A minibinder against a DUF2087 domain-containing protein

The surface that the binder covered on this DUF2087 domain-containing protein, from a Bacillota bacterium, ran along a helix and onto the neighboring strand and loops. A methionine and a phenylalanine offered nonpolar patches among mostly acidic side chains and some arginines. All structures and binding effects described here were computed, and no binder was made or measured.

The target sequence: MMDLLRQELKDYMDSEDRLLVWPCGRRYRDLALEYIASKFETGRSYTLQEVNAIINRFHSFDQAAMLRSELFENGLLDCTSDGSEYWKVGP

The starting binder, of 87 residues: SLRKLGVDYKKIQDALLEANLSPEEKLKFVKEGKKTLKAMRKLVKILKKNAKDKKGKKFYKSREKVIKAKEDFLKDVEKKAKKELAQ

In silico complex, binder last:
Amino acid sequence: MMDLLRQELKDYMDSEDRLLVWPCGRRYRDLALEYIASKFETGRSYTLQEVNAIINRFHSFDQAAMLRSELFENGLLDCTSDGSEYWKVGP
Amino acid sequence: SLRKLGVDYKKIQDALLEANLSPEEKLKFVKEGKKTLKAMRKLVKILKKNAKDKKGKKFYKSREKVIKAKEDFLKDVEKKAKKELAQ
């Protein structure tokens, strides 16, 4: 799974496994979000600061808030109503 | 429609991700994005209130979380643009 994602995204990645750019096409945007989501552990609770730290480790264009909004929109991330806890959706 | 508002917002987000915008241009797009998200939030509240079952209410609660995350993005852009103007 991860090797296939990395192969599909290779033109958008640096040598440190960071996304270099927010892709132009919907297909590659979906793959990029799945890639970032794959860096979260299932069943673990995160603070907002921890979520941002993970997102920032795996992209290099300073858009953690935008990427977080896309993760929510695509059903990959969820949180409590007060924003105190975040978690990865799904397996 | 909620779909049209979503498309309108995504155009604004794409414009804000462009590297060559001045801070003044960024603030202009942030203002328009806030208007779009406000309209989306109003519509989602109505749709959530009128939802027939728990599945529908859960769906619109999810949409409210998405809107909140988009508002956070616009706040971040706004903060950075205002900082640039103050320098």
């Amino acid at each position: 799974m991860m090797d296939l994602l990395r192969q599909e995204l290779k033109d958008y990645m640096d040598s440190e496994d960071r996304l270099l750019v927010w892709p132009c096409g919907r297909r590659y945007r979906d793959l990029a979000l799945e890639y970032i989501a794959s860096k979260f552990e299932t069943g673990r609770s995160y603070t907002l600061q921890e979520v941002n730290a993970i997102i920032n480790r795996f992209h290099s264009f300073d858009q953690a808030a935008m990427l977080r909004s896309e993760l929510f929109e695509n059903g990959l991330l969820d949180c409590t109503s007060d924003g105190s806890e975040y978690w990865k959706v799904g397996p | 429609s909620l779909r049209k508002l979503g498309v309108d917002y995504k155009k604004i987000q794409d414009a804000l991700l462009e590297a060559n915008l001045s801070p003044e241009e960024k603030l202009k797009f942030v203002k328009e994005g806030k208007k779009t998200l406000k309209a989306m939030r109003k519509l989602v509240k109505i749709l959530k209130k009128n939802a027939k079952d728990k599945k529908g209410k859960k769906f619109y609660k999810s949409r409210e979380k998405v809107i909140k995350a988009k508002e956070d993005f616009l706040k971040d852009v706004e903060k950075k643009a205002k900082k640039e103007l103050a320098q």

From the binder's first helix, Lys10 formed salt bridges with the target's Glu70 and Glu73, and Asp14 with its Arg29, while Gln13 and Leu17 lay against its Met66. From the third helix, Val66, Ala69 and Phe73 covered the target helix, and Lys65, Lys70, Asp72 and Lys80 paired with the target's Asp78, Glu73, Arg68 and Asp62, respectively. Each round mutated the parent, the best design up to that point.

Round 1 put tyrosine in place of both Val66 and Phe73: a much worse binder, by prediction. Val66 had touched the target's Phe72 and Glu73, but Tyr66 kept only Glu73. Tyr73 stayed on the target's Ala65 and Met66. Binder Lys70 gained contacts with the target's Ser69 and Glu70, while Asp72 lost its salt bridge. The larger side chains may have disturbed the seating of the helix.

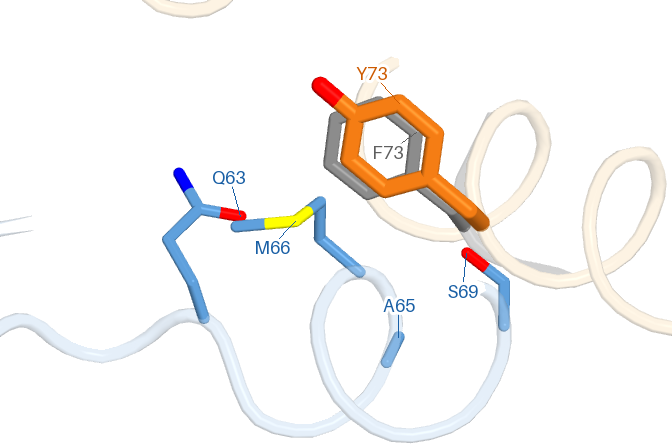
Tyrosine in place of Phe73, near the target's Gln63, Ala65, Met66 and Ser69, with the old side chain gray, the new one orange and target residues blue. The close-ups each come from a single predicted structure, whose polar contacts are dashed; the text follows the consensus of the predictions, so the two can differ.

Asparagine in place of Lys10 and isoleucine in place of Gln13, applied in round 2, yielded a far looser predicted binder. The variant could not be placed reliably on the target. Asparagine lacked the charge that had attracted the target's Glu70 and Glu73, and isoleucine could not repeat the hydrogen bond from Gln13 to Glu70. Either loss could have mattered.

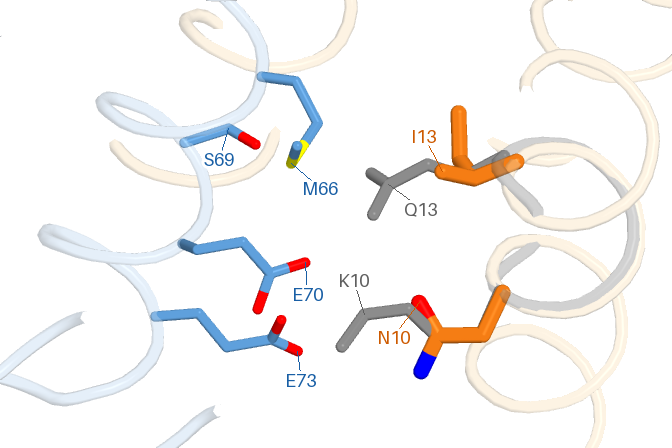
Asn10 and Ile13 laid onto the parent's pose, near the target's Met66, Glu70 and Glu73.

In round 3, the computed effect of alanine in place of Val66 and glycine in place of Asp72 was strongly detrimental. No dependable binding arrangement emerged. Alanine offered less surface to the target's Phe72, while glycine removed the partner of the target's Arg68 and may also have loosened the helix.

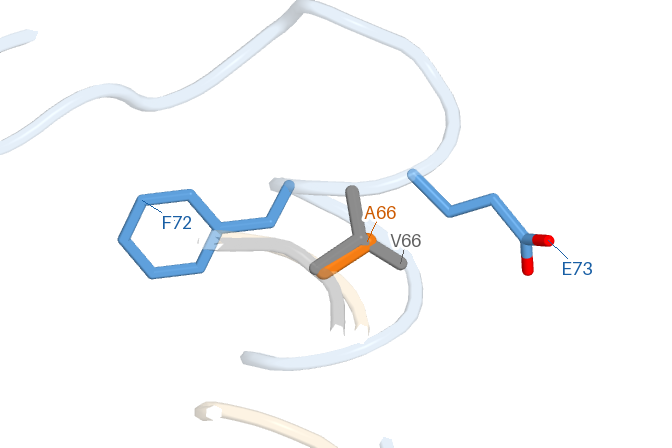
Alanine in place of Val66, laid onto the parent's pose beside the target's Phe72 and Glu73.

With glutamate in place of Val66 in round 4, the modelled interaction lost much of its strength. The binder adopted a different pose, in which Glu66 lay against the target's Trp87. At the original site, a negative charge would have faced the target's Phe72 and the like charge of Glu73, a plausible reason for the move.

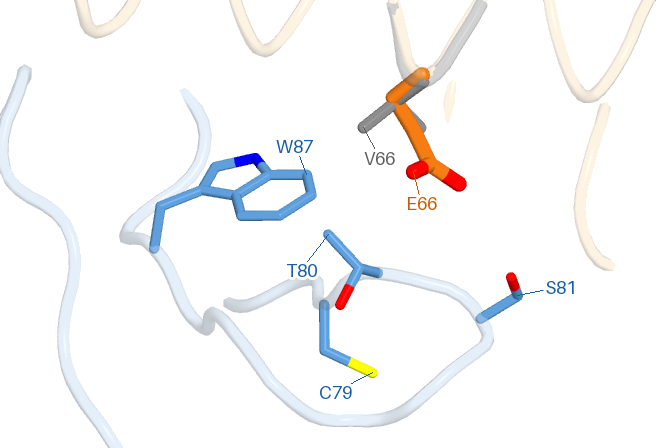
Glutamate in place of Val66, with the old binder laid onto the new pose near the target's Cys79, Ser81 and Trp87.

Once serine went in place of Lys70 in round 5, the parent was predicted to be much the better binder. The variant's position on the target was uncertain. Serine was too short and lacked the charge to replace the salt bridge to the target's Glu73, and since this mutation came alone, it suggested that the bridge was important.

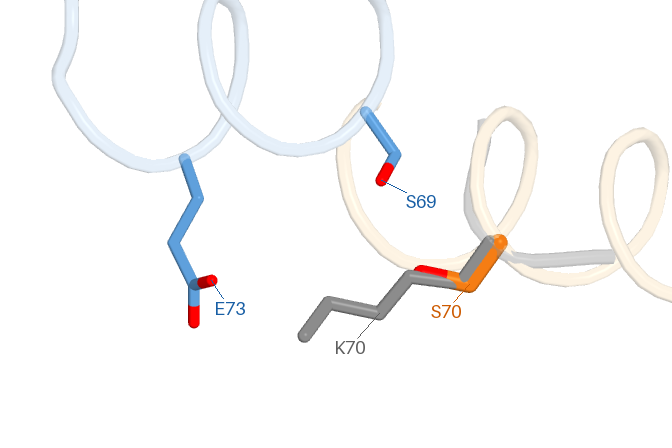
Serine in place of Lys70, laid onto the parent's pose near the target's Ser69 and Glu73.

Where round 6 put tyrosine in place of both Lys10 and Asp72, and leucine in place of Asp76, predicted affinity fell steeply. No trustworthy pose was found. Asp76 had only grazed the target's Ala65, so the likelier cost was the removal of charges facing the target's Glu70, Glu73 and Arg68.

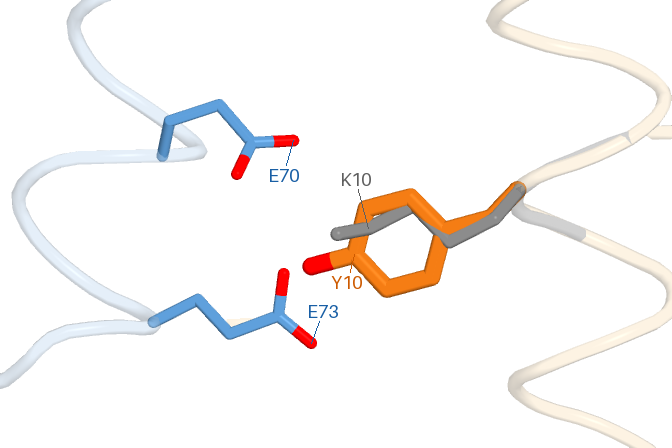
Tyrosine in place of Lys10, laid onto the parent's pose near the target's Glu70 and Glu73.

Round 7 put valine in place of Ala69: a far worse binder, as computed. Valine kept alanine's contacts with the target's Ser69 and Phe72 and added Arg68. On the binder's first helix, however, Lys10 lost the target's Glu73 and Gln13 slipped off its Met66. Valine branches right beside the backbone, and bulk there may have nudged the binder out of position.

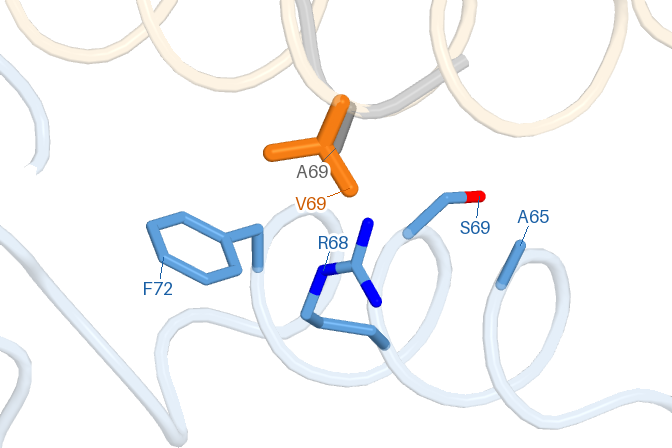
Valine in place of Ala69, among the target's Ala65, Arg68, Ser69 and Phe72.

Tryptophan in place of both Leu17 and Val66, applied in round 8, gave a binder expected to hold much more loosely. Its placement was unreliable. Leu17 had fitted against the target's Gln63 and Met66, and Val66 against its Phe72 and Glu73. One or both sites may have lacked room for so large a ring system.

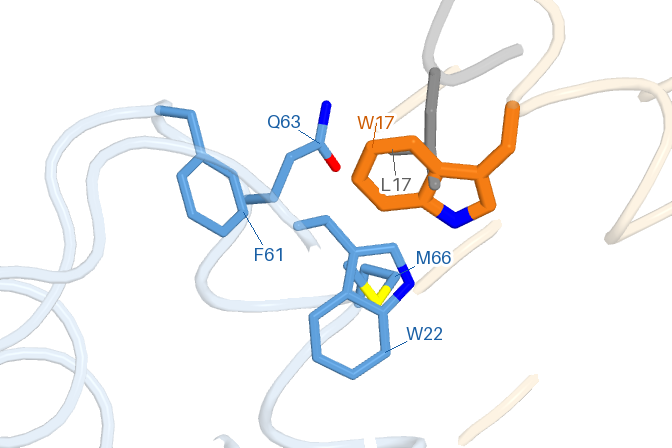
Tryptophan in place of Leu17, near the target's Trp22, Phe61, Gln63 and Met66.

In round 9, the effect of threonine in place of Val77 on predicted binding was favorable. Neither residue, on the binder's third helix, touched the target consistently, so the contacts did not explain the gain. The Thr77 variant replaced the starting design as the parent.

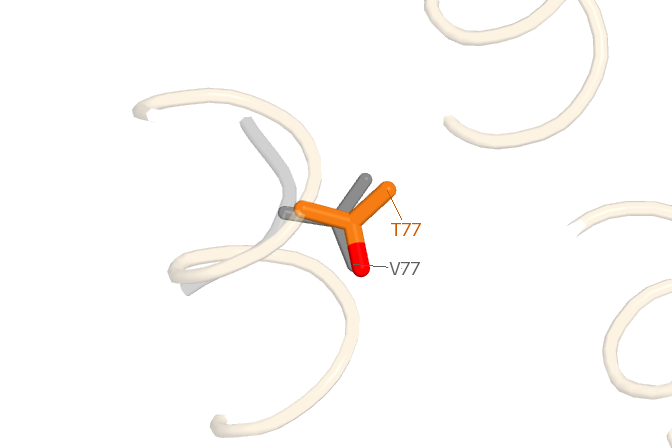
Threonine in place of Val77, with no target residue close enough to be drawn.

With threonine in place of Val66 and leucine in place of Ala69 in round 10, the modelled interaction gained strength over the parent. Threonine, similar to valine in shape, stayed against the target's Phe72 and Glu73. Ala69 had touched only the target's Ser69 in this parent, whereas leucine also reached Phe72 and Tyr86. Branching farther from the backbone than valine, it may have met those rings without crowding the helix, though its contribution was not separated from threonine's. Both mutations were carried forward.

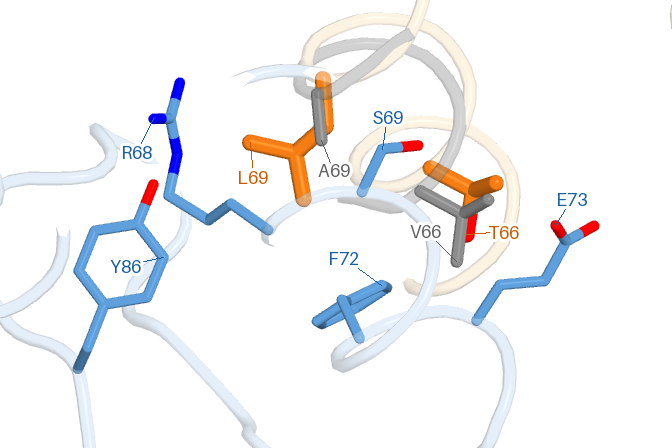
Thr66 and Leu69 in place of valine and alanine, near the target's Ser69, Phe72, Glu73 and Tyr86.

When round 11 put methionine in place of Leu17 and glutamine in place of Asp72, the parent remained the better binder in the prediction. Methionine kept the target's Gln63 and Met66 and extended to Trp22 and Phe61. Glutamine reduced the salt bridge with the target's Arg68 to a hydrogen bond. The lost charge, or methionine's flexibility, may have outweighed the wider contact.

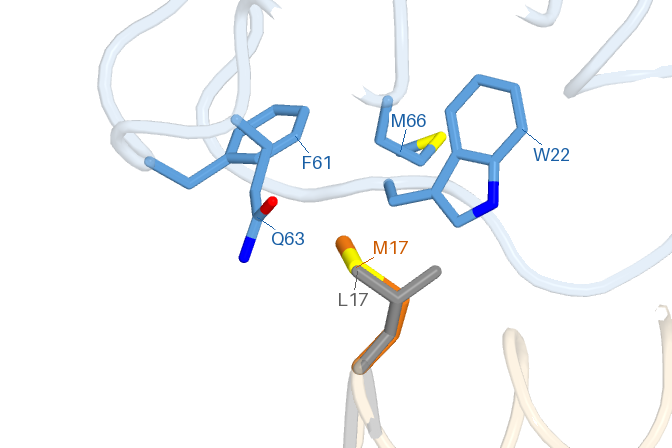
Methionine in place of Leu17, near the target's Trp22, Phe61, Gln63 and Met66.

Where valine was put in place of Leu69 in round 12, computed affinity dropped sharply. The shorter side chain gave up the target's Tyr86 and touched Arg68 instead, and binder Lys65 and Thr66 both came away from the target's Phe72. As in round 7, valine here was accompanied by lost contacts elsewhere, which pointed to a poorly suited shape.

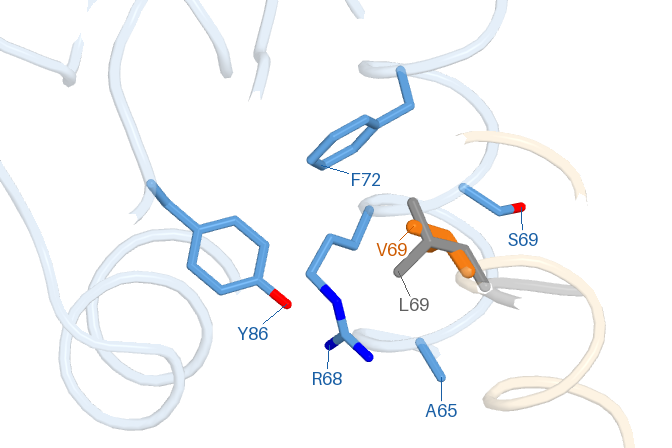
Valine in place of Leu69, near the target's Arg68, Ser69, Phe72 and Tyr86.

Round 13 put aspartate in place of Lys10, valine in place of Thr66 and alanine in place of Leu69: a much weaker predicted binder. The latter two mutations undid round 10 and gave up contact with the target's Tyr86. Asp10 lost lysine's salt bridges and brought a negative charge close to the target's Glu73, so repulsion probably added to the cost.

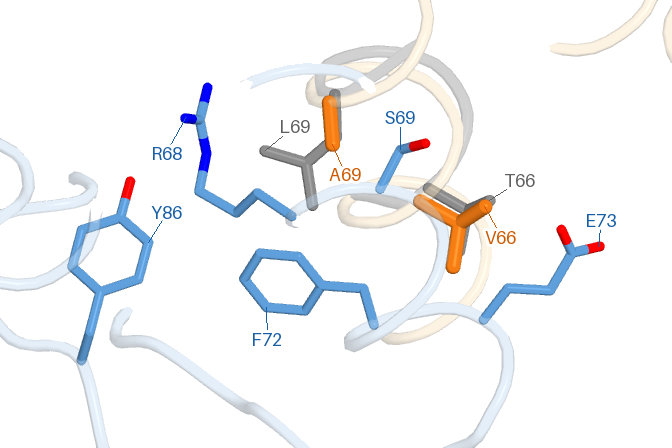
Val66 and Ala69 in place of threonine and leucine, near the target's Ser69, Phe72, Glu73 and Tyr86.

Histidine in place of Lys65 and isoleucine in place of Lys70, applied in round 14, yielded a far looser binder in the model. His65 rested against the target's Phe72, Cys79 and Ser81, but lacked lysine's salt bridge to Asp78 and hydrogen bond to the Cys79 backbone. Ile70 merely brushed the target's Ser69, leaving the bridge to Glu73 unmade. Packing apparently could not substitute for charge.

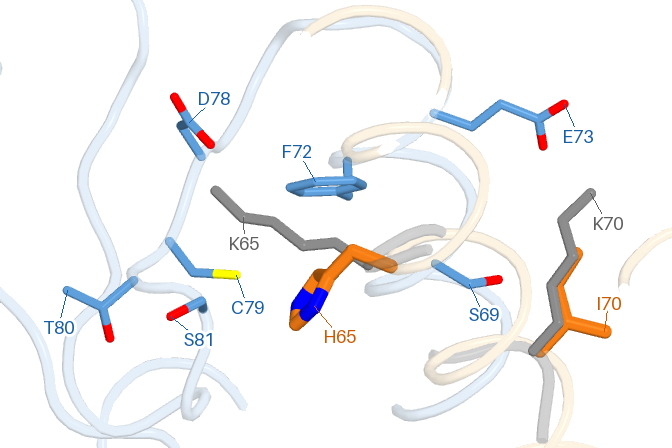
His65 and Ile70 in place of lysines, near the target's Ser69, Phe72, Glu73, Asp78 and Cys79.

In round 15, the predicted effect of arginine in place of Gln13, glutamate in place of Lys65 and isoleucine in place of Leu69 was severely detrimental. No credible pose resulted. Glutamate would have confronted the target's Asp78 with a like charge, isoleucine shared valine's early branching, and arginine replaced a hydrogen-bond partner of the target's Glu70. Their separate costs were unknown.

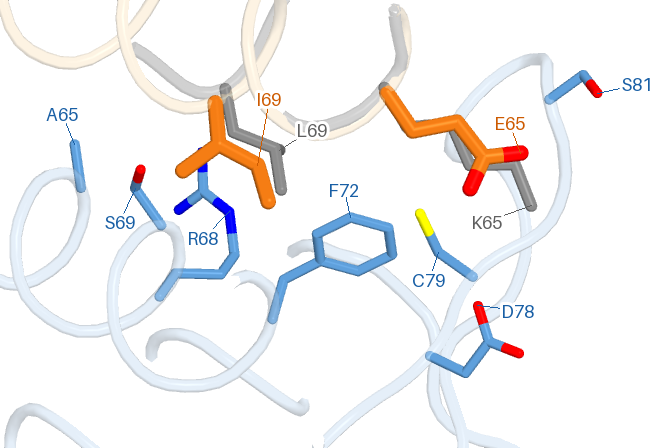
Glu65 and Ile69 laid onto the parent's pose, near the target's Ser69, Phe72, Asp78 and Cys79.

With methionine in place of Lys10, phenylalanine in place of Leu69 and tyrosine in place of Phe73 in round 16, the computed interaction weakened greatly. The binder settled differently. Met10 occupied the target's Arg68, Ser69 and Phe72, Phe69 scarcely reached its Ser81, and Tyr73 left its Ala65 and Met66 for Ser81 and Asp82. Losing the lysine's charge while enlarging the central side chains may have undermined the original fit.

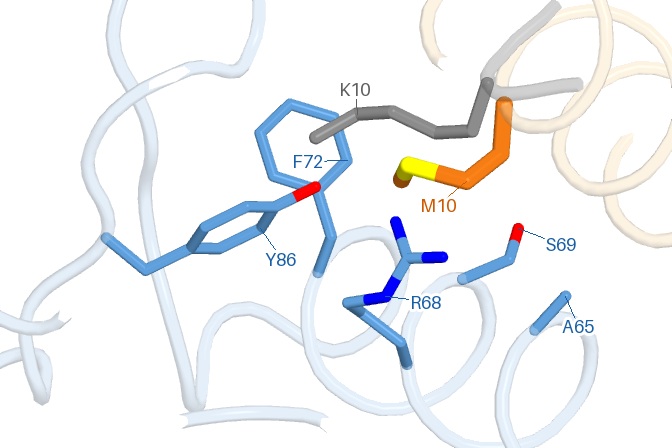
Methionine in place of Lys10, with the old binder laid onto the new pose near the target's Arg68, Ser69 and Phe72.

After round 17 put asparagine in place of Ser62, glutamine in place of Thr66 and glutamate in place of Asp76, the parent was outperformed in predicted binding. Asn62 lay against the target's Phe72, which serine had hardly reached. Gln66 kept the target's Phe72 and Glu73, and Glu76, like the aspartate, only skimmed its Ala65. Fuller cover of Phe72 may have helped, but no mutation was tested alone. All three were carried forward.

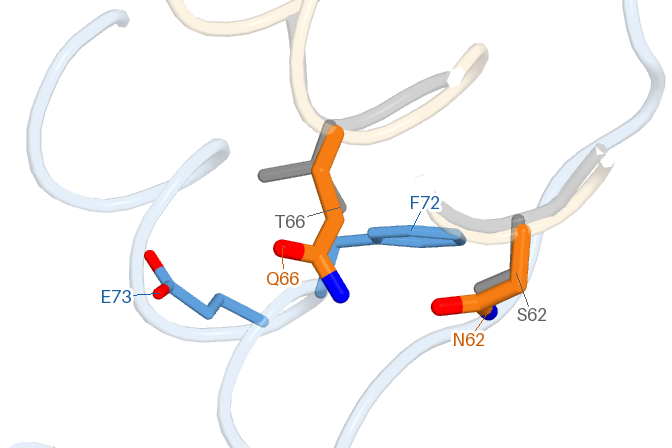
Asn62 and Gln66 in place of serine and threonine, beside the target's Phe72 and Glu73.

Where methionine stood in place of Leu69 in round 18, predicted affinity declined. Leucine in this parent touched the target's Ser69 and Phe72, and methionine added Tyr86. Binder Leu17 gained the target's Trp22, but binder Phe73 lost its Ala65. Reaching Tyr86 was evidently not enough, and the more flexible chain may have seated the helix less well.

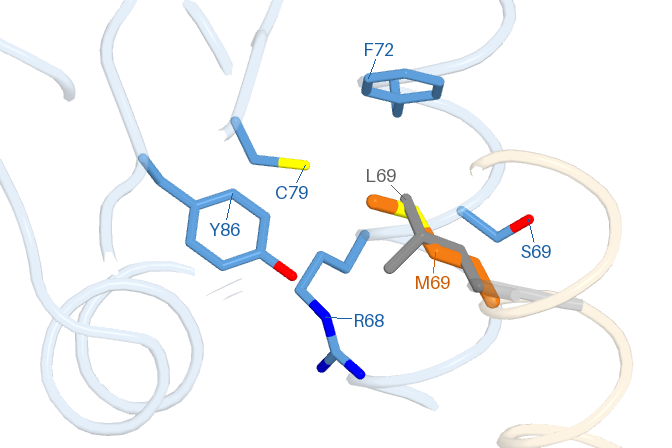
Methionine in place of Leu69, near the target's Ser69, Phe72, Cys79 and Tyr86.

The best design was that of round 17, which differed from the start by Asn62, Gln66, Leu69, Glu76 and Thr77. It was predicted to bind far better than the starting binder, with a confidently modelled interface.

Its sequence: SLRKLGVDYKKIQDALLEANLSPEEKLKFVKEGKKTLKAMRKLVKILKKNAKDKKGKKFYKNREKQIKLKEDFLKETEKKAKKELAQ

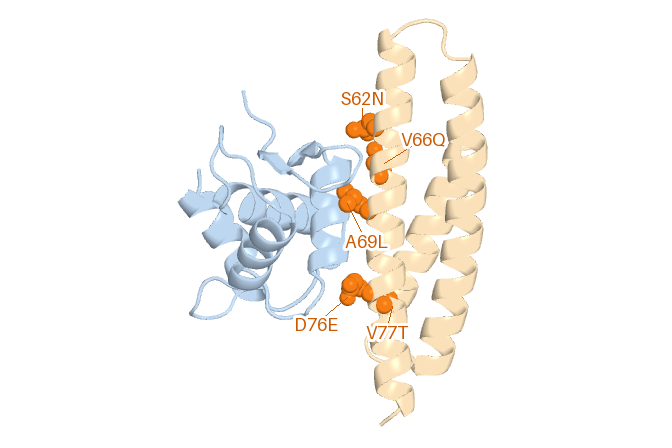
The whole final complex, with the target pale blue, the binder pale orange and the side chains that differ from the start as orange spheres.

The predictions favored a closely fitted center. Binder Leu69 covered the target's Ser69 and Phe72, and valine or methionine there did worse. Position 66, against the target's Phe72 and Glu73, accepted neutral, medium-sized side chains, with glutamine in the best design and Asn62 nearby. Glutamate at 66 fared badly, as did combinations containing alanine or an aromatic residue there. Binder Phe73, Leu17 and Gln13 stayed on the target's Met66, with Gln13 also hydrogen-bonding to its Glu70. Threonine was favored at 77, for no evident reason.

Around this center, the predictions favored complementary charge: lysines at binder positions 10, 65 and 70 facing the target's Glu70, Glu73 and Asp78. Every variant lacking one of these, or Asp72, did worse, although only Lys70 was tested alone and the Asp72 bridge was not among the best design's contacts. Asp14 and Lys80 remained paired with the target's Arg29 and Asp62 but were never varied. The features to avoid were acidic side chains facing the target's acids, branching next to the backbone at position 69, and extra packing obtained at the cost of a salt bridge.